How does a small protein cover a surface where oily side chains lie among charged ones, without stranding a charge away from water? That was the problem posed by this largely helical site on a RiboL-PSP-HEPN domain-containing protein from Alphaproteobacteria.

The target sequence: MPISENAGASAVKSPFDDLQIDAALVCEFFGVFGRFEYAMKATIYCTGDRYGNALPHWHELKDRLGQPILDVETDRVAKAIAYLLEEPPKVQMFVHGRAEFMERDLDGENSGVKAIEAAKRVRNNLFHGGKHTPHSPPERDTRLIQASLAIIEACLSVDEALKTEFEQQLI

The starting design, an 81-residue minibinder: DDDDDDDDGDNAEEADYKIKIAEEAIEYIAKNVPGVSSREIRRLYRMLKRLVELAANGDFDAFEELAQKLFAELGRILKAQ

Computed backbone of the complex, before any changes:
Amino acid sequence: MPISENAGASAVKSPFDDLQIDAALVCEFFGVFGRFEYAMKATIYCTGDRYGNALPHWHELKDRLGQPILDVETDRVAKAIAYLLEEPPKVQMFVHGRAEFMERDLDGENSGVKAIEAAKRVRNNLFHGGKHTPHSPPERDTRLIQASLAIIEACLSVDEALKTEFEQQLI
Amino acid sequence: DDDDDDDDGDNAEEADYKIKIAEEAIEYIAKNVPGVSSREIRRLYRMLKRLVELAANGDFDAFEELAQKLFAELGRILKAQ
Repeated sequence: MPISENAGASAVKSPFDDLQIDAALVCEFFGVFGRFEYAMKATIYCTGDRYGNALPHWHELKDRLGQPILDVETDRVAKAIAYLLEEPPKVQMFVHGRAEFMERDLDGENSGVKAIEAAKRVRNNLFHGGKHTPHSPPERDTRLIQASLAIIEACLSVDEALKTEFEQQLI
Repeated sequence: DDDDDDDDGDNAEEADYKIKIAEEAIEYIAKNVPGVSSREIRRLYRMLKRLVELAANGDFDAFEELAQKLFAELGRILKAQ
């Protein structure tokens, strides 16, 4: 249902308007990360929560692919890694009974591990509403999304099993 | 030992947000993409309704499978601009 049904008032802008991010890019992000996580769960990159639900295992992804993605010799991936490390996304944390975005260093033994962690942070921030990032410049969110998508592409390029599962979900 | 700060994620919360974003994307397409027929818009809303049903039933695996396909289709429509 559209949210802008009230007559006589300024139309309520869609979340896309408030985020000031291209709608195609937002849909690409949700589609690609959703497909990627679904593919992860069909490979070794799967774990379970305490209730037995299947979850994408981002820790295992970082451990296995952190170094290999550094060998992807494209300008796009190199710039994405550099950006995510220089300007890491904040972490949504539960503090004093509410969600808050806080600065937190990226952990990892190399820049590839750190870049994958950063991409996961971008995913978490956007899949949970991203509401606490409205103070970011619009270009910041766009760059975070683009860099994160480049990291996903790099992961797919260095793991054939993961790539196969990802591609089987396209249809 | 535990280096995963993974938000275990509330599947229902993530699903609700994805439903909201998908609905906004369909509305945007209906208003701003002249080459998309009413029939196609109705088909997209049927996919969205199915997502709502899957989330309400707690079938989050089927939800995620359908959601990524819907967003891929929405993205293709928007990129054709």

Every structure and every effect on binding here was computed, not measured. The binder faced the target with helices 1 and 3, and each mutant was compared with the best design so far, the parent sequence.

## Mutant 1

We begin on binder helix 1, with E14->M/E24->N. E14 had a salt bridge to the target's R123, a hydrogen bond to H128 and contact with F127, while E24 lay against target S14 and P15.

The modelled interaction got weaker. The binder shifted, M14 kept only target F127, and N24 had no steady partner. Losing the salt bridge may have hurt, though either mutation could have been responsible.

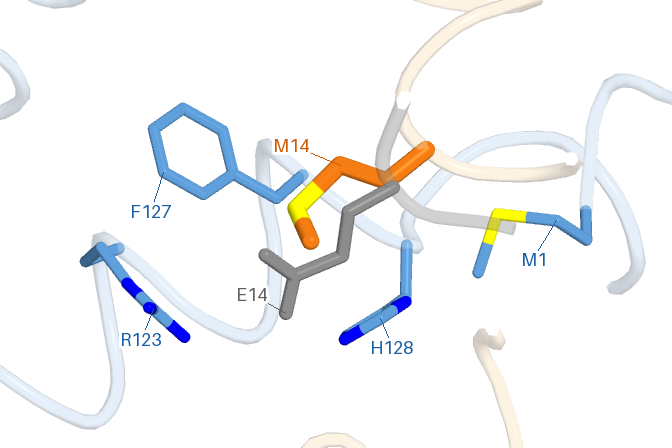
E14->M near target R123, F127 and H128, with the old side chain gray, the new one orange and target residues blue. In every panel, a dashed line is a polar contact in that particular model; some don't hold up in repeat predictions, and the text doesn't count them.

## Mutant 2

D6->N/A25->L changed a loop residue with no steady contact and a helix 1 alanine resting on target F16.

This mutant came out far behind in the prediction. L25 reached target F16, A23 and C27, but the binder moved, and its F71 and L74 left target C27. The larger side chain may have wedged helix 3 away.

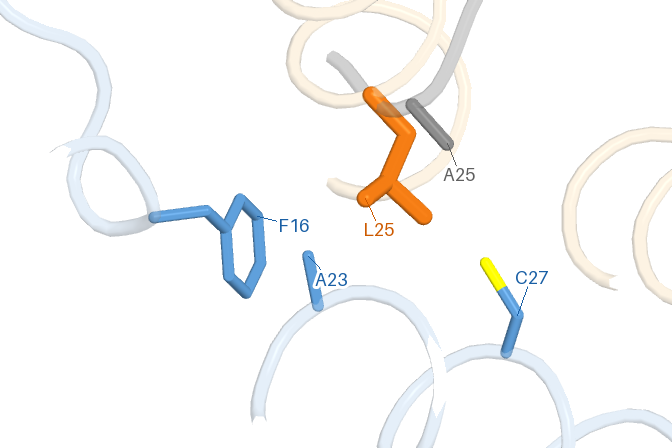
A25->L with target F16, A23 and C27.

## Mutant 3

In D3->E/F71->G, loop residue D3 had grazed target K62, and F71, on helix 3, had pressed against target C27 and F30.

The pair was predicted to impair binding severely, and the binder could not be placed with confidence. Glycine was the likelier cause, since it removes the aromatic ring and tends to destabilize helices.

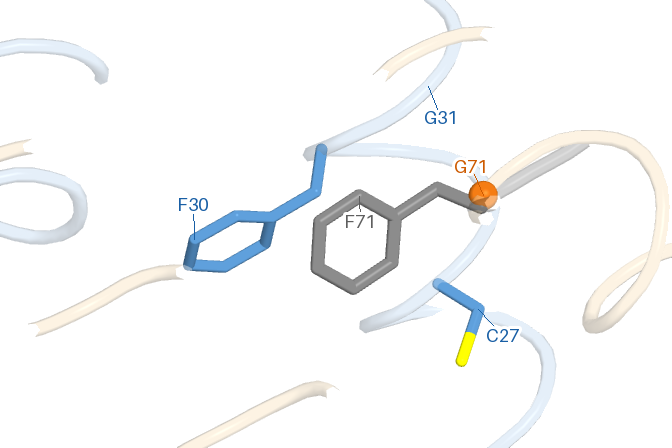
F71->G laid onto the parent's pose, beside target C27, F30 and G31.

## Mutant 4

I21->Y/L78->I involved both interface helices. I21 had touched target F16 and F30, and L78 target A23, A24 and C27.

The mutant was predicted to bind more weakly. Y21 traded target F16 for L19 and V26, and I78 lost target C27. Either new shape may have fitted this nonpolar surface less well.

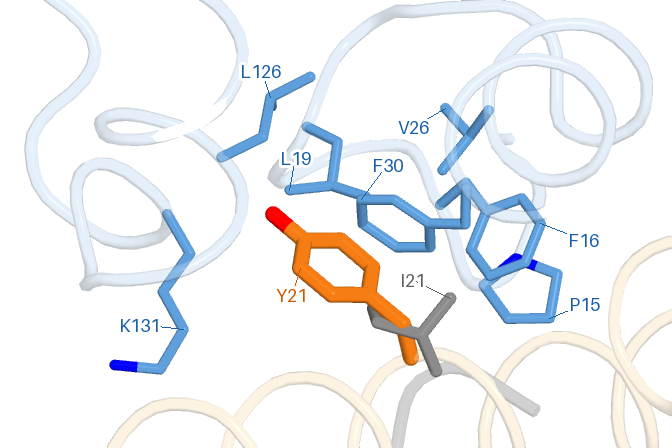
I21->Y among target F16, L19, V26 and F30.

## Mutant 5

Next came E23->Y/K69->Y. On helix 1, E23 had leaned on target M1; on helix 3, K69 had brushed target Q169 and I171.

These mutations were predicted to weaken binding. The pose changed and neither tyrosine found a steady contact, so the added rings apparently had nothing to cover.

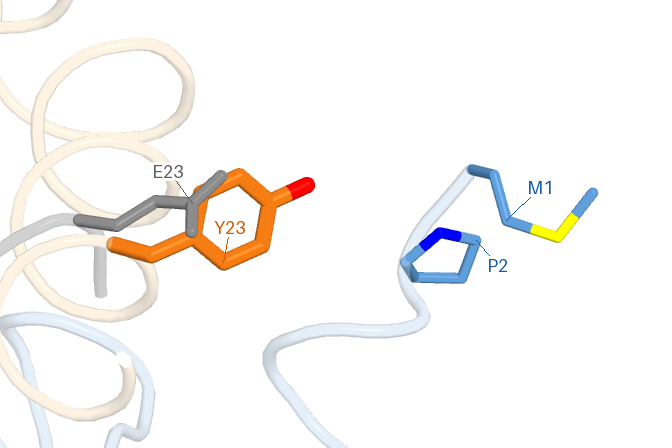
E23->Y near target M1 and P2.

## Mutant 6

K18->L/E65->G replaced a helix 1 lysine lying across target F30 and F127, and a helix 3 glutamate hydrogen-bonded to target Y38.

The modelled interaction got stronger, and this became the parent sequence. L18 kept both phenylalanines, which plausibly suited leucine better than a charged lysine. G65 scarcely reached target Y38 and binder E14 lost target H128, but binder E64 gained a salt bridge to target K41. Neither mutation was tested alone, so the credit could not be divided.

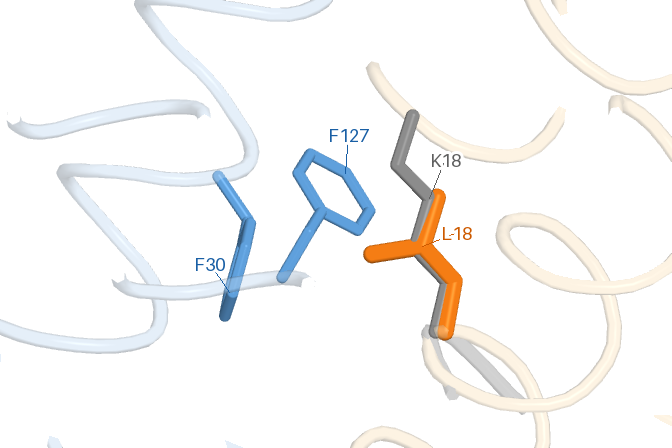
K18->L against target F30 and F127.

## Mutant 7

E14->G/K69->Q followed. E14 still paired with target R123 and touched F127, while K69 now lay against target L170 and hydrogen-bonded to its backbone.

The prediction put this mutant far behind, with no reliable pose. Removing charged contacts from both helices at once may have left too little to orient the binder.

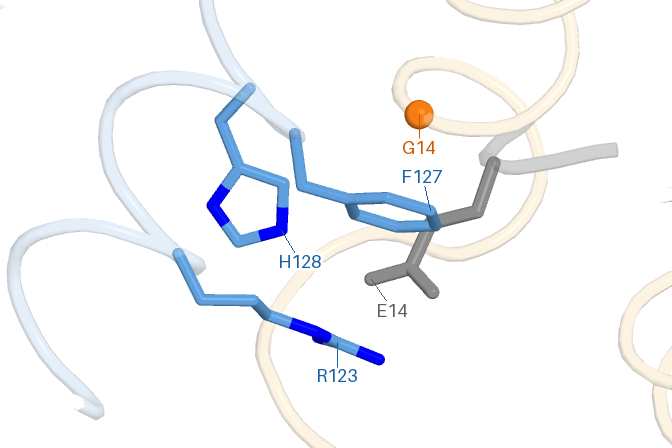
E14->G near target R123, F127 and H128.

## Mutant 8

K69->L changed only the lysine that bonded to the backbone of target L170.

It was predicted to impair binding. The binder shifted, and L69 merely skimmed target R35 and Q169. A leucine side chain cannot donate a hydrogen bond, which probably contributed.

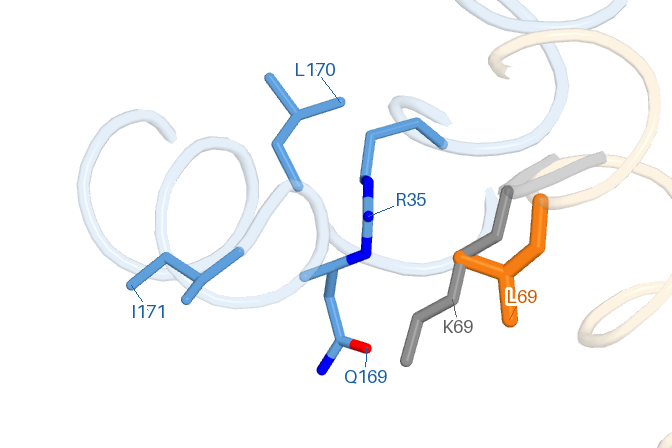
K69->L with target R35, Q169, L170 and I171.

## Mutant 9

In E24->K/F71->L, the glutamate had touched target P15, and the phenylalanine target C27 and F30.

The modelled interaction got much weaker, and no dependable arrangement emerged. This echoed the glycine at binder position 71, suggesting that even leucine could not replace the ring, although the charge reversal at 24 might also have mattered.

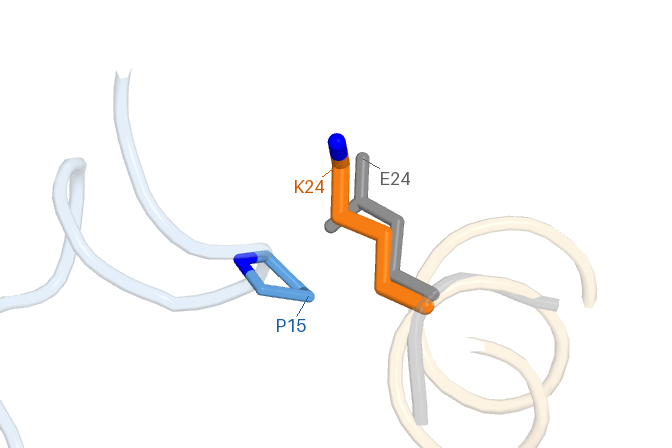
E24->K laid onto the parent's pose, beside target P15.

## Mutant 10

G75->A added a methyl group to helix 3, where glycine had only just reached target A24 and C27.

The mutant was predicted to bind more tightly and was carried forward as the parent sequence. A75 settled against target C27 and E28. Binder K79 also gained packing against E28, and binder K20 formed a salt bridge with target D18. The methyl probably filled a small gap, and may have steadied the helix.

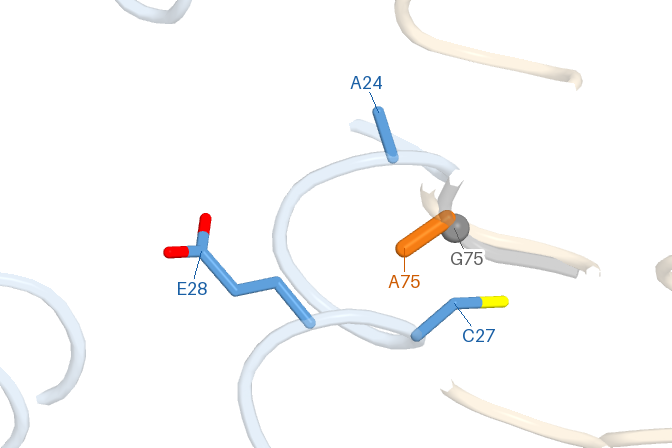
G75->A beside target A24, C27 and E28.

## Mutant 11

D2->R/Y17->I altered a loop residue that had grazed target H59 and a helix 1 tyrosine spanning target F30, F127 and G130.

The pair came out behind in the prediction. In a shifted pose, R2 had no steady contact and I17 kept only target F127. Isoleucine seemed too short to cover what the ring had covered.

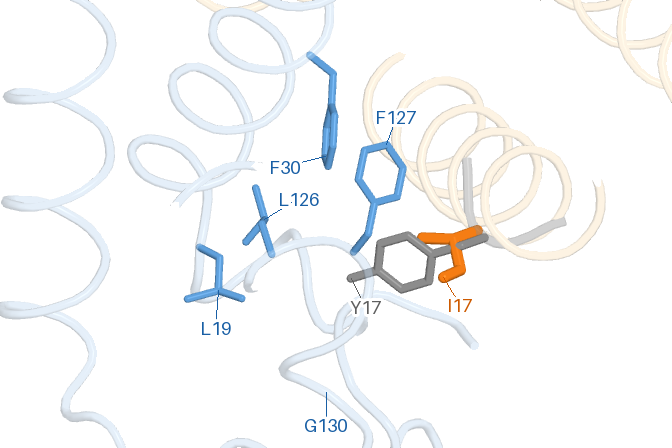
Y17->I with target F30, F127 and G130.

## Mutant 12

Before I21->F/E64->Q, I21 had rested on target F16 and F30, while E64 had touched target Y38 and paired with K41.

Predicted binding was about the same, so the parent sequence stayed. F21 added target P15, L19, V26 and C27, and Q64 hydrogen-bonded to target E37 and K41. However, binder Y17 lost target F127 and G130, and binder K20 lost its salt bridge. Gains and losses may have cancelled.

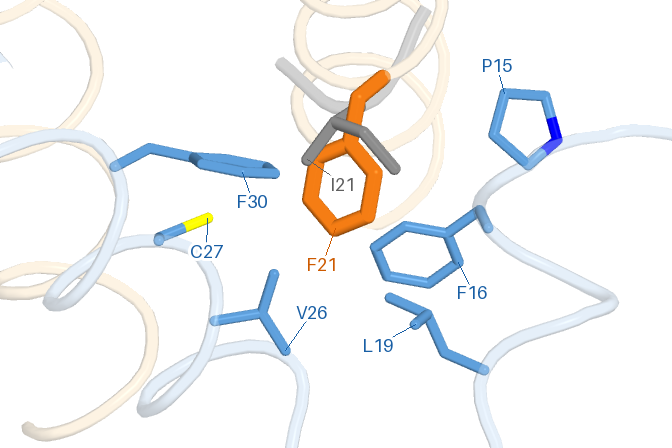
I21->F among target P15, F16, L19, V26, C27 and F30.

## Mutant 13

E24->G removed a side chain that had touched target F16 and D17, close to the latter's negative charge.

The modelled interaction hardly changed, and the mutation was not kept. G24 only brushed target S14 and F16. Binder Y17, K20 and I21 gained contact with target P15, while the K20 salt bridge disappeared. Relief from repulsion perhaps offset the lost contacts.

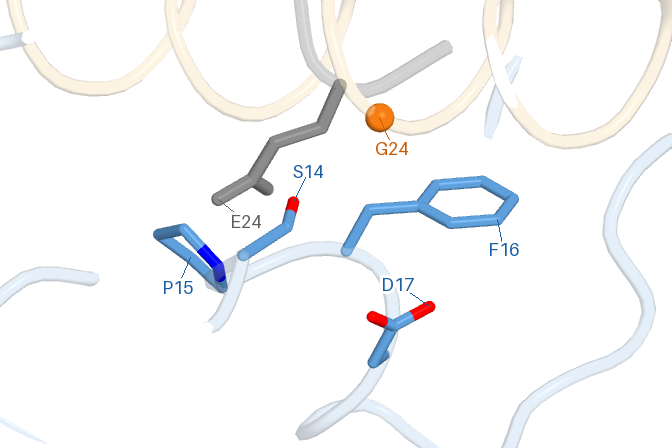
E24->G near target S14, P15, F16 and D17.

## Mutant 14

D6->L/E14->F exchanged two acids for hydrophobic residues. D6 had skimmed target K120, R123 and N124, and E14 had held its salt bridge to target R123 beside F127.

This mutant was predicted to bind far more weakly. L6 made no steady contact. F14 touched target F30, R123 and F127, but the binder moved and its L18 lost F127. The ring could not replace the charge pairing and may have crowded its neighbour.

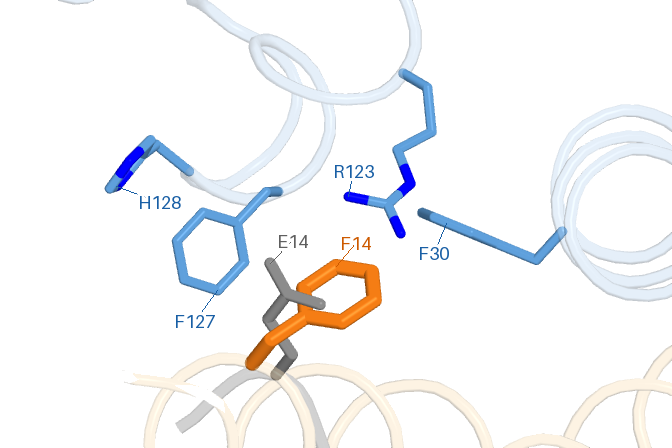
E14->F with target F30, R123, F127 and H128.

## Mutant 15

K20->F/K69->E replaced two lysines. K20 had paired with target D18, and K69 by now only grazed target Q169 and I171.

The mutations were predicted to weaken binding greatly. The pose shifted, with F20 against target P15 and K131, and E69 lacking a steady partner. The lost salt bridge was one possible cause, but mutants 12 and 13 had lost it with no clear penalty, so the contacts did not fully explain the drop.

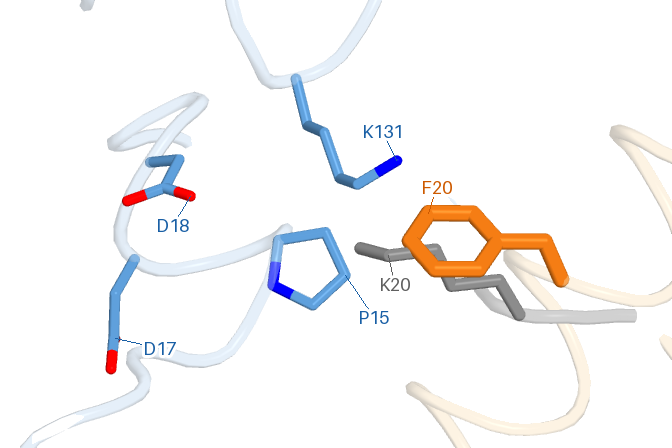
K20->F near target P15, D17, D18 and K131.

## Mutant 16

In D5->E/L18->D, loop residue D5 had no steady contact, and L18 had covered target F30 and F127.

The modelled interaction became much weaker. E5 barely reached target R50. As the binder shifted, its new aspartate left both phenylalanines and paired with target R123. That salt bridge apparently could not repay the lost hydrophobic packing.

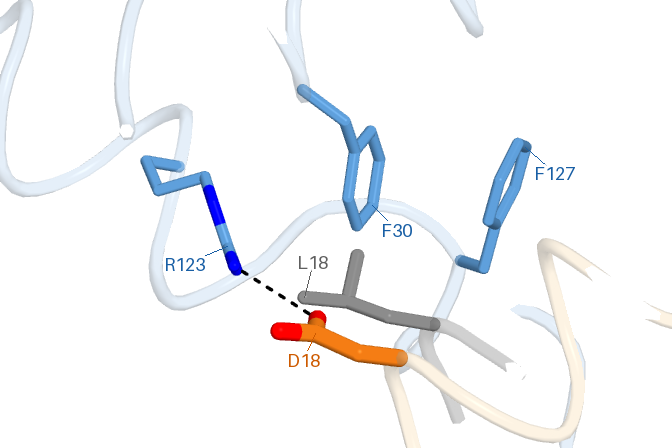
L18->D with target F30, R123 and F127.

## What this target wanted

The best design was mutant 10, carrying K18->L/E65->G/G75->A. It came out far ahead of the start in the prediction, with a confidently modelled interface.

Its sequence: DDDDDDDDGDNAEEADYLIKIAEEAIEYIAKNVPGVSSREIRRLYRMLKRLVELAANGDFDAFEGLAQKLFAELARILKAQ

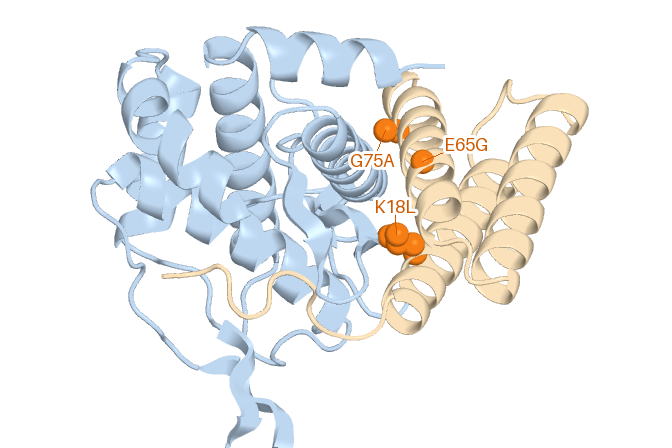
The final complex, with the target pale blue, the binder pale orange and side chains that differ from the start as orange spheres.

The predictions favored a hydrophobic centre. On binder helix 1, aromatic Y17 and aliphatic L18 covered target F30 and F127, while I21 and a small A25 met target F16. On helix 3, aromatic F71, L74, a compact A75 and L78 covered the target from A23 to F30.

Around that centre, they favored complementary charges: binder E14 with target R123, K20 with target D18, D61 and E64 with target K41, and K79 with target E28. Every mutant replacing binder K69 fell behind, although its contact was sometimes faint. In contrast, glycine at binder position 24 was tolerated, as was I21->F/E64->Q.

The predictions argued against removing the acid at binder position 14, putting one at 18, enlarging 25, or giving up the rings at 17 and 71, though each warning rested on paired mutations. Extra bulk was no help when its new contacts came at the expense of those already on target C27, F30 and F127.